# Designing a minibinder against an exposed strand of SecB

An exposed β-strand poses a problem of specificity: its backbone offers hydrogen bonds to almost any extended peptide, so a binder must also suit the side chains around it. On the protein-export protein SecB from Liberibacter, those included both hydrophobic residues and the charged groups of nearby loops and helices.

Target sequence: MEKKQKQAFTILNQYIKDFSFESPNAPHCFFDIQNQQPTIKINVQVNANTISGADFDVILSFDIEAKNNDKVIFRLELAYSGILRILDCPQEHISQILFVECPQLLFPFVRQIISNTIRDGGFPPLVIDTIDFLKLFQQEKSLIKNKEGLMK

Starting minibinder, 92 residues: QETLRFFIFYVPNLDAAIDEVRDLAEENGVPVSFPADLPNGYRDGLAVVIPPGYRIEVERVDDDDDTLRISIYDEDDELIATREFDFDDDDQ

Modelled complex:
Amino acid sequence: MEKKQKQAFTILNQYIKDFSFESPNAPHCFFDIQNQQPTIKINVQVNANTISGADFDVILSFDIEAKNNDKVIFRLELAYSGILRILDCPQEHISQILFVECPQLLFPFVRQIISNTIRDGGFPPLVIDTIDFLKLFQQEKSLIKNKEGLMK
Amino acid sequence: QETLRFFIFYVPNLDAAIDEVRDLAEENGVPVSFPADLPNGYRDGLAVVIPPGYRIEVERVDDDDDTLRISIYDEDDELIATREFDFDDDDQ
């Protein structure tokens, strides 16, 4: 039995929406890195917006800050977007496409941009590990439900 | 469901950092979770899911190369909890 309806969405376009890289304490920061590996924090957001009808904009936003003892080594901001068309899909499945399946497809491009940019910034490249967007999506729903229970 | 948010940290001694972040968050009623176990060969990342409205920092302490500081803030940037710990795992 062939499942002809597994194509629930089409990526119409993908593009860099916003991008910046800064190394405000260069060149001195390069000596700090040789002595001590910086702490890196990555704030990740996935936002979804309806464009019109069956078309959606999914934005993966990465805000990366590398620091040693309160001194910024580098900062990278990237917003990477995909435009999706979703047809013949139950409303419940639309949310999973937007926050799981689409981000899974887009993330490898984000990973490469981040890694290449940090390397071009004069630092060891950062390769962000695989992100389980399904697990994160499910955990976020569980955390929201628990918070609502605590706020009664 | 308009937004999915989480933090990833790359810090020394990932296993110790995970334990300390979990303990601090639990002691202060902040629900956190960690994605599935790290794959074999994975090296250097702490992924933490924390509810919207919270912010977490993990940073080195200036005067001690072996000490990390964890800080949890609410959405008004008020410090809720903090802890310093020694990340040198050579202790038996």

The binder's first strand paired with SecB from Ile40 to Ala48. Each trial mutated the best binder so far, called the template. All structures and binding effects described here were computed, and none was measured.

## Trial 1

The binder received lysine in place of Glu2, histidine in place of Phe6, phenylalanine in place of Pro31 and methionine in place of Phe34. Glu2 and Phe6 belonged to the pairing strand, with Phe6 nestled among SecB's Val44, Ile131, Phe133 and Leu136. In a loop, Pro31 touched SecB's Leu143 and Phe34 grazed its Gln139.

This binder was a far weaker predicted hit than the template, with no reliable docking. Putting polar histidine into a hydrophobic pocket was a plausible cause, though not an isolated one.

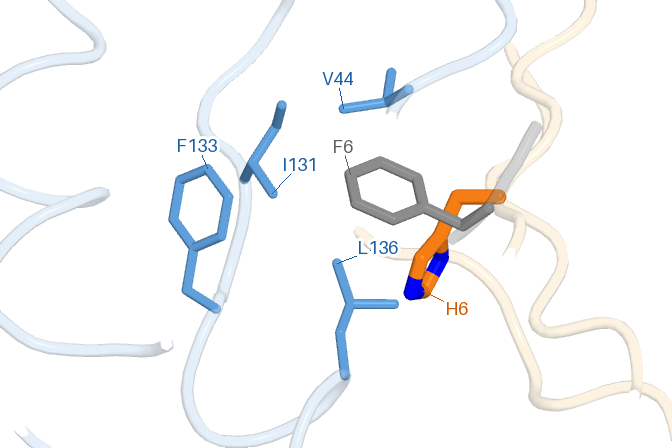
Histidine in place of Phe6, overlaid on the earlier pose near SecB's Val44, Ile131, Phe133 and Leu136, with the old side chain gray, the new one orange and target residues blue. These views use one predicted model apiece and draw its polar contacts as dashes; only those that persist from model to model count as bonds in the text.

## Trial 2

Serine went in place of Phe6, the pocket residue, and phenylalanine in place of Ile8, which lay against SecB's Ile42.

The predicted effect on binding was a reduction. The complex could not be modelled with confidence. Serine presumably left the pocket empty, and a larger ring two positions along evidently did not compensate.

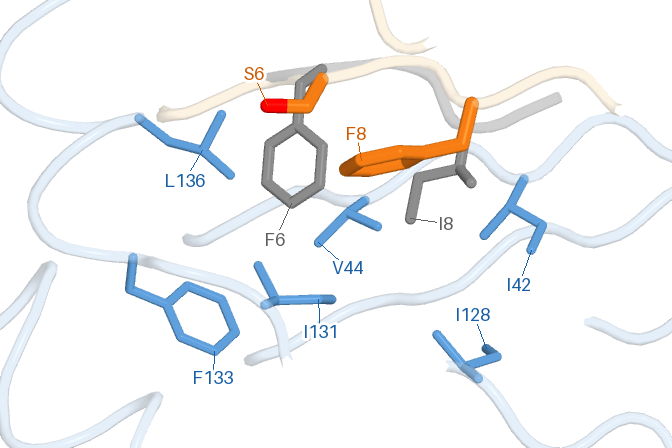
Serine in place of Phe6 and phenylalanine in place of Ile8, near SecB's Ile42, Val44, Ile131 and Phe133.

## Trial 3

The pairing strand took methionine in place of Glu2, isoleucine in place of Leu4, tyrosine in place of Phe9 and aspartate in place of Tyr10. Glu2 paired with SecB's Ala48, Leu4 reached its Phe99, Leu136, Phe137 and Glu140, Phe9 covered its Lys41, and Tyr10 met its Ile40, Ile42 and Leu126.

The computed outcome for target engagement was a large loss, and the binder's placement became uncertain. A carboxylate facing aliphatic side chains at position 10 seemed the likeliest culprit.

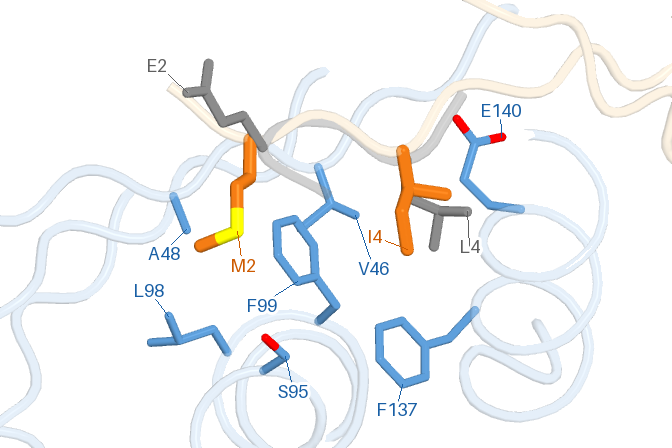
Isoleucine in place of Leu4 and methionine in place of Glu2, near SecB's Val46, Ala48, Phe99 and Phe137.

## Trial 4

A binder loop received arginine in place of Pro51 and aspartate in place of Pro52. The prolines had only brushed SecB's Leu143 and Lys147, respectively.

Here the mutations lowered predicted binding. Asp52 formed a salt bridge with SecB's Lys147, but Arg51 found no lasting partner and the binder's Leu4 lost SecB's Leu136. An exposed ion pair may have been poor compensation for a loop no longer stiffened by prolines.

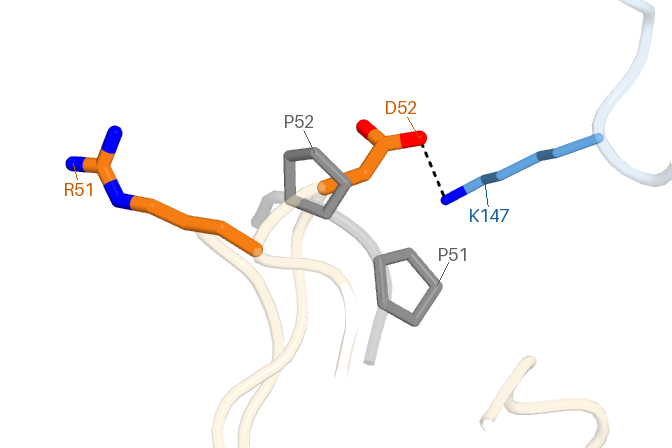
Arginine in place of Pro51 and aspartate in place of Pro52 near SecB's Lys147, with the old binder overlaid on the new pose.

## Trial 5

Methionine went in place of Glu2, which paired with SecB's Ala48, and tyrosine in place of Arg5, which skimmed SecB's Asn43, Val44, Gln45 and Glu140.

The predicted affinity trailed the template's. No dependable complex emerged, and the modest original contacts did not explain why.

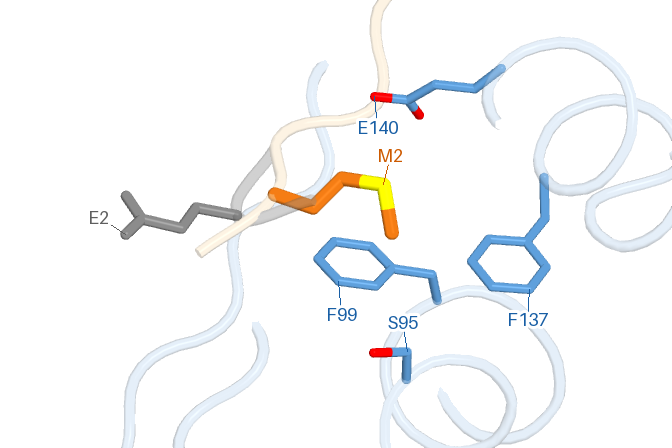
Methionine in place of Glu2, near SecB's Ser95, Phe99, Phe137 and Glu140.

## Trial 6

Lysine went in place of both Phe6, in the hydrophobic pocket, and Arg60, a third-strand residue that touched SecB's Gln36 and hydrogen-bonded to the backbone of its Gln37.

This binder was a much weaker computed hit and had no well-defined position on the target. Burying a charge is costly, and the losses with histidine, serine and now lysine all fitted a need for a large nonpolar residue at position 6.

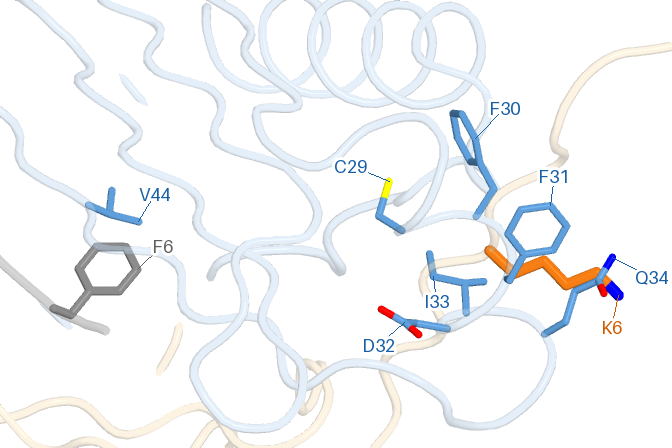
Lysine in place of Phe6, overlaid on the earlier pose, with SecB's Cys29 through Gln34 and Val44.

## Trial 7

Proline went in place of Leu14, a first-helix residue with no persistent target contact, and lysine in place of Arg60, the partner of SecB's Gln36 and Gln37.

The effect on predicted binding was an improvement, and this became the template. Lys60 now rested on SecB's Thr39, while Pro14 stayed off the interface. The contacts hardly explained the gain, but the tolerance of Lys60 pointed to Lys6 as the trouble in trial 6.

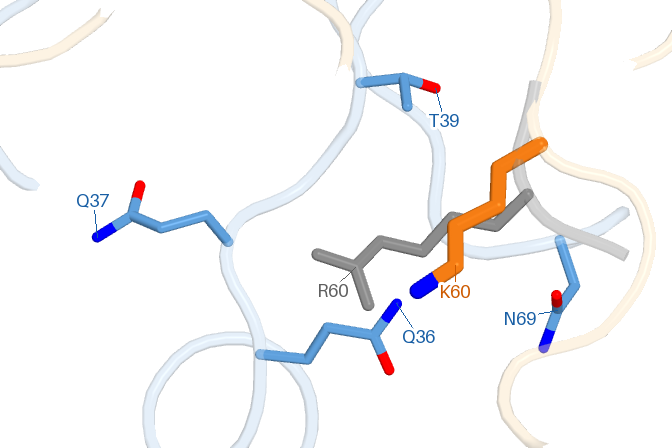
Lysine in place of Arg60, near SecB's Gln36, Gln37, Thr39 and Asn69.

## Trial 8

The mutations were leucine in place of Glu2, asparagine in place of Ser33, glutamate in place of Asn40 and glutamate in place of Asp63. Glu2 by now lay against SecB's Phe99. Among the loop residues, Ser33 grazed SecB's Gln139 and Leu143, Asp63 grazed its Asn69, and Asn40 had no regular partner.

The modelled outcome for engagement was an improvement, and all four were carried forward. Leu2 kept the strand pairing and met SecB's Phe99, probably a better match for an aromatic ring than a carboxylate was. Asn33 settled against SecB's Gln139, neither new glutamate engaged the target, and the binder's Gly45 gained a backbone hydrogen bond to SecB's Asp129. The credit could not be divided.

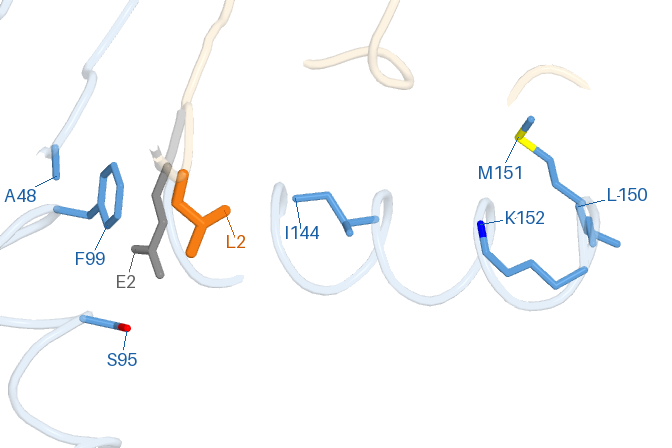
Leucine in place of Glu2, near SecB's Ala48, Phe99, Ile144 and Leu150.

## Trial 9

Valine went in place of Asn33 and glutamate in place of Pro35, loop residues that rested on SecB's Gln139 and Leu136, respectively.

Here the pair sharply lowered predicted binding. Val33 kept its contact, but Glu35 left SecB's Leu136 and only skirted its Thr130 and Asp132. Trading a rigid nonpolar residue for an acid beside another acid probably hurt.

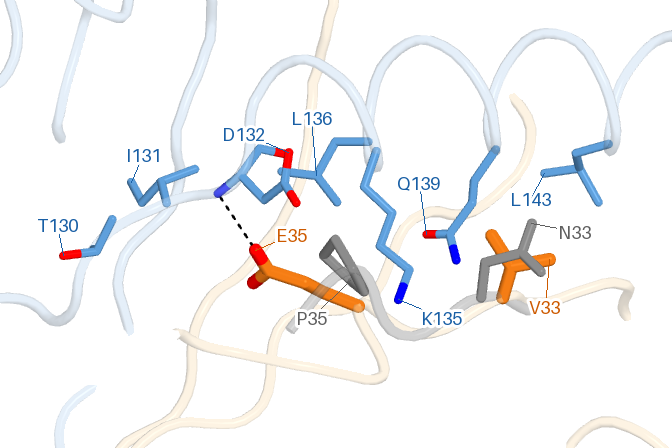
Glutamate in place of Pro35 and valine in place of Asn33, near SecB's Asp132, Leu136 and Gln139.

## Trial 10

The binder received isoleucine in place of Tyr10 and phenylalanine in place of Leu68, a fourth-strand residue outside the interface. Tyr10 covered SecB's Ile40, Ile42 and Leu126 and hydrogen-bonded to the backbone of its Asp129.

The computed affinity fell far short of the template's, and the docking was unreliable. Isoleucine lacked tyrosine's reach and hydroxyl, although Phe68 might also have disturbed the binder's fold.

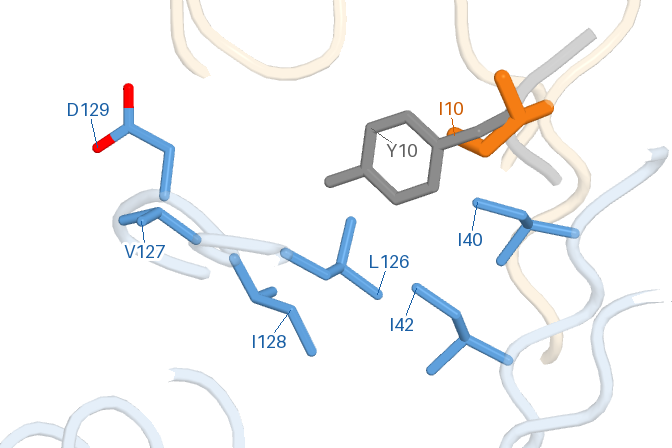
Isoleucine in place of Tyr10, near SecB's Ile40, Ile42, Leu126 and Asp129.

## Trial 11

Arginine went in place of Leu2, alanine in place of Ile8, and glutamate in place of both Asp37 and Asp62. Leu2 touched SecB's Phe99 and Ile8 its Ile42 and Val44. Asp37 formed a salt bridge with SecB's Lys135, and Asp62 sat near its Asp70.

This binder was a far weaker predicted hit, without a credible bound arrangement. Both acid swaps conserved charge, so suspicion fell on the loss of hydrophobic side chains from the strand.

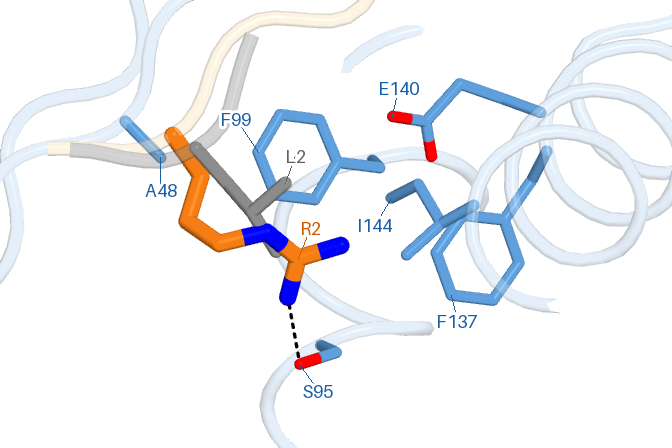
Arginine in place of Leu2, near SecB's Ala48, Phe99, Glu140 and Ile144.

## Trial 12

Valine went in place of Leu2, beside SecB's Phe99, and isoleucine in place of Phe34, whose backbone hydrogen-bonded to SecB's Gln139.

The predicted effect on binding was a large reduction. Val2 touched SecB's Phe99 and Leu150 but no longer paired with its Ala48, and Ile34 lost contact. The binder's Leu4 also gave up SecB's Leu136 and Phe137, and its Tyr10 gave up SecB's Leu126. Either β-branched newcomer may have shifted the strand's seating.

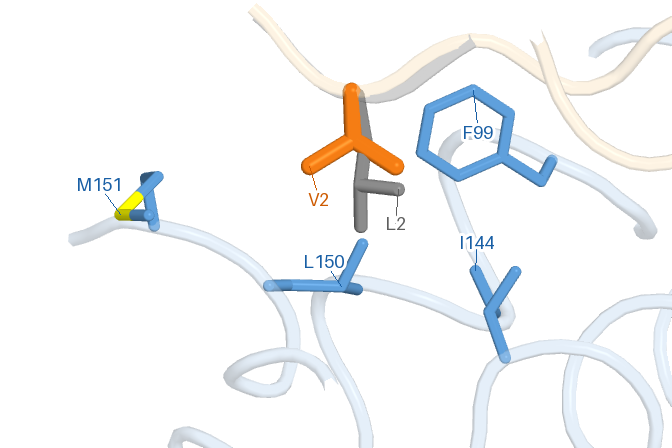
Valine in place of Leu2, near SecB's Phe99, Ile144, Leu150 and Met151.

## Trial 13

Tyrosine went in place of Leu38, a loop residue without a consistent target contact, and glutamine in place of Val49, which met SecB's Glu140 and Leu143 from the second strand.

The computed outcome for engagement was an improvement, and this became the template. Tyr38 lay over SecB's Asp129 and Thr130, hydrogen-bonding to the threonine's side chain and backbone. Gln49 touched SecB's Leu136 and Leu143 and hydrogen-bonded to its Glu140 and the backbone of its Leu136. The binder's Pro35 also gained backbone pairing with SecB's Asp132. Both new residues combined a packing surface with a polar tip, which plausibly suited this mixed rim.

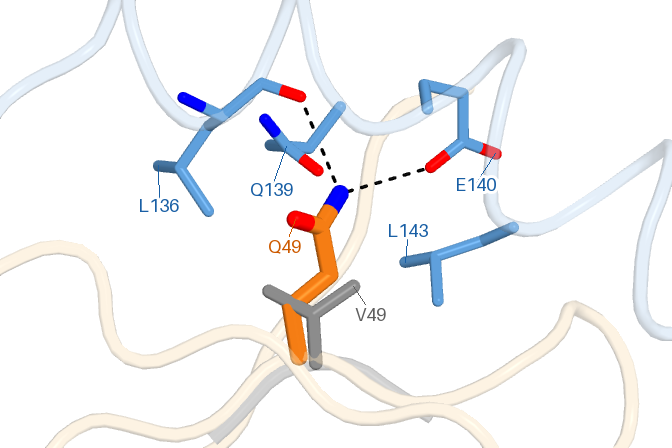
Glutamine in place of Val49, near SecB's Leu136, Gln139, Glu140 and Leu143.

## Trial 14

The mutations were tryptophan in place of Ile8, serine in place of Asp44, asparagine in place of Glu57 and aspartate in place of Glu75. Ile8 touched SecB's Ile42 and Val44, and the backbone of Asp44 bonded to its Asp129. Glu57 and Glu75 formed salt bridges with SecB's Lys41 and Lys147, respectively.

Here the set greatly lowered modelled binding. Trp8 reached SecB's Phe107, Ile128, Asp129 and Ile131, and Ser44 bonded to its Asp129, but both salt bridges vanished, as did the hydrogen bonds of the binder's Tyr38. The indole may have displaced the target loop, though the lost ion pairs could have mattered as much.

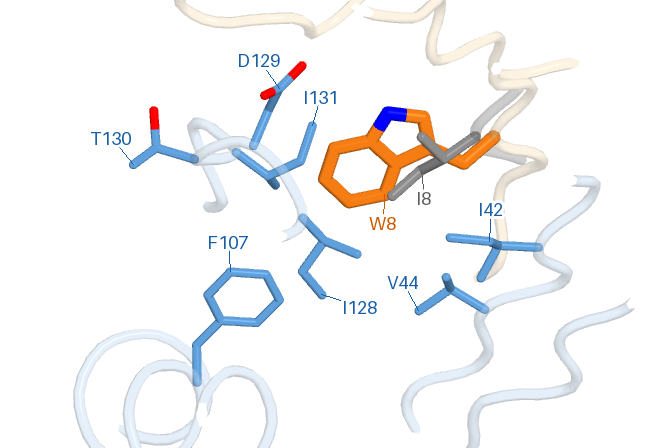
Tryptophan in place of Ile8, near SecB's Ile42, Phe107, Ile128 and Ile131.

## Trial 15

Serine went in place of Gln1, which touched SecB's Asn49, and tyrosine in place of Phe7, which lay on its Asn43.

The predicted affinity roughly equalled that of the template, which was retained. Ser1 made only glancing contact, while Tyr7 kept SecB's Asn43 and added its Lys41. This more polar face of the strand apparently had room for a hydroxyl.

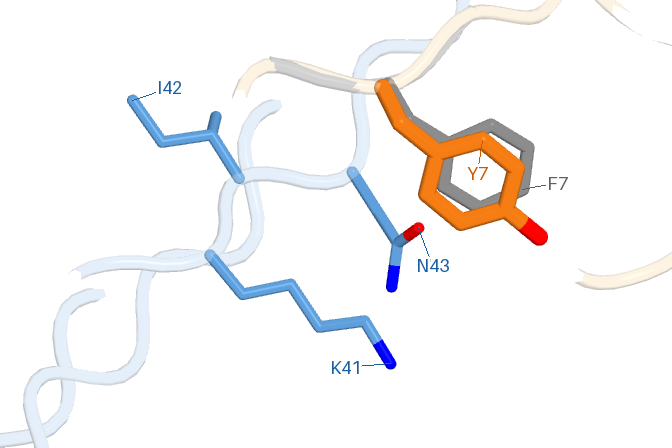
Tyrosine in place of Phe7, near SecB's Lys41, Ile42 and Asn43.

## Trial 16

Tyrosine again went in place of Phe7, over SecB's Asn43, now with isoleucine in place of Tyr10, which spanned SecB's Ile40, Ile42, Leu126 and the backbone of its Asp129.

This binder was a weaker predicted hit than the template. Tyr7 held its contact, but Ile10 retained only SecB's Ile40, and the binder's Phe34 and Pro35 lost backbone hydrogen bonds. Since Tyr7 had just been tolerated, the shorter residue at position 10 was the probable cause.

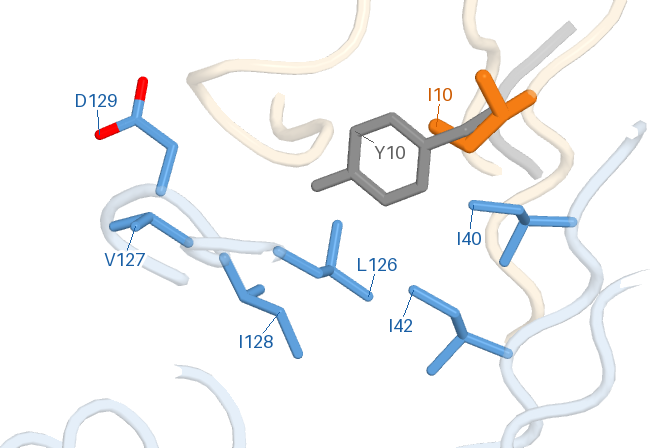
Isoleucine in place of Tyr10, near SecB's Ile40, Ile42, Leu126 and Asp129.

## Trial 17

The binder received alanine in place of Leu2, glutamate in place of Tyr10, arginine in place of Glu57 and aspartate in place of Glu75. Leu2 and Tyr10 made hydrophobic contacts at opposite ends of the pairing strand, and the glutamates bridged to SecB's Lys41 and Lys147.

The computed effect on binding was a large reduction, leaving no trustworthy complex. Stripping both ends of the strand probably contributed, as might placing arginine opposite a target lysine.

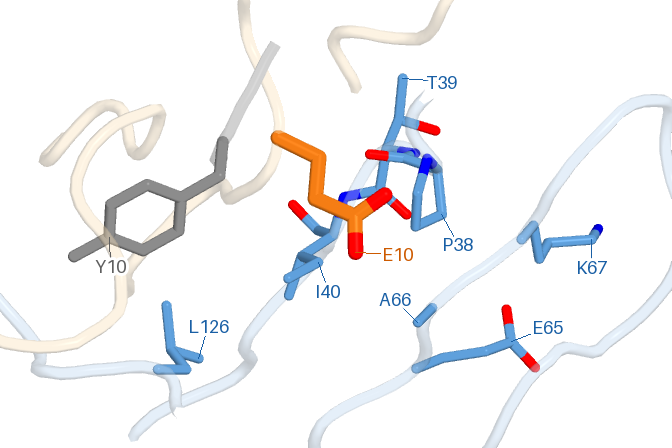
Glutamate in place of Tyr10, overlaid on the earlier pose, near SecB's Thr39, Ile40, Lys67 and Leu126.

## What the target wants

The best design came from trial 13 and kept the mutations of trials 7 and 8. It was predicted to bind far better than the starting binder, through a confidently modelled interface.

Final sequence: QLTLRFFIFYVPNPDAAIDEVRDLAEENGVPVNFPADYPEGYRDGLAVQIPPGYRIEVEKVDEDDDTLRISIYDEDDELIATREFDFDDDDQ

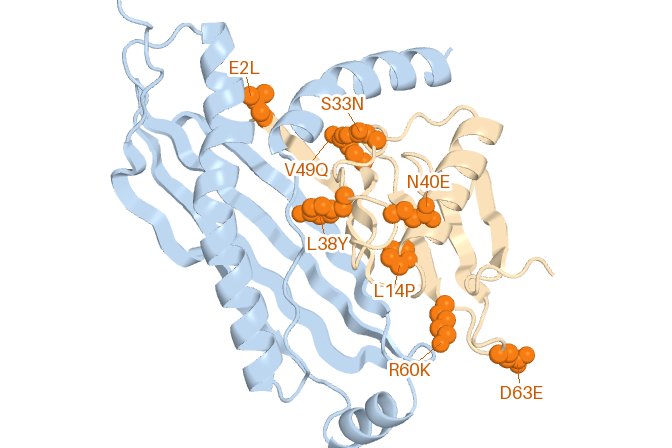
The final complex, with SecB pale blue, the binder pale orange and side chains that differ from the start as orange spheres.

The predictions favored a paired strand with one hydrophobic face: the binder's Leu2 and Leu4 against SecB's Phe99, Phe6 among its Val44, Ile131 and Leu136, and Ile8 on its Ile42 and Val44. Position 10 appeared to need tyrosine's length and hydroxyl to reach SecB's Leu126 and Asp129. Greasiness alone was no guarantee, since variants with methionine or valine at position 2, or larger rings at 8, fared worse. Binder positions 1 and 7 looked more permissive.

Around that strand, the predictions favored hydrogen-bonding side chains at binder positions 38 and 49, prolines at 35, 51 and 52, and acids at 37, 57 and 75 facing SecB's Lys135, Lys41 and Lys147. Because mutations always came in groups, these preferences remained inferences. The changes most consistently disfavored were those that put small or charged residues on the strand's hydrophobic face, above all at positions 6 and 10.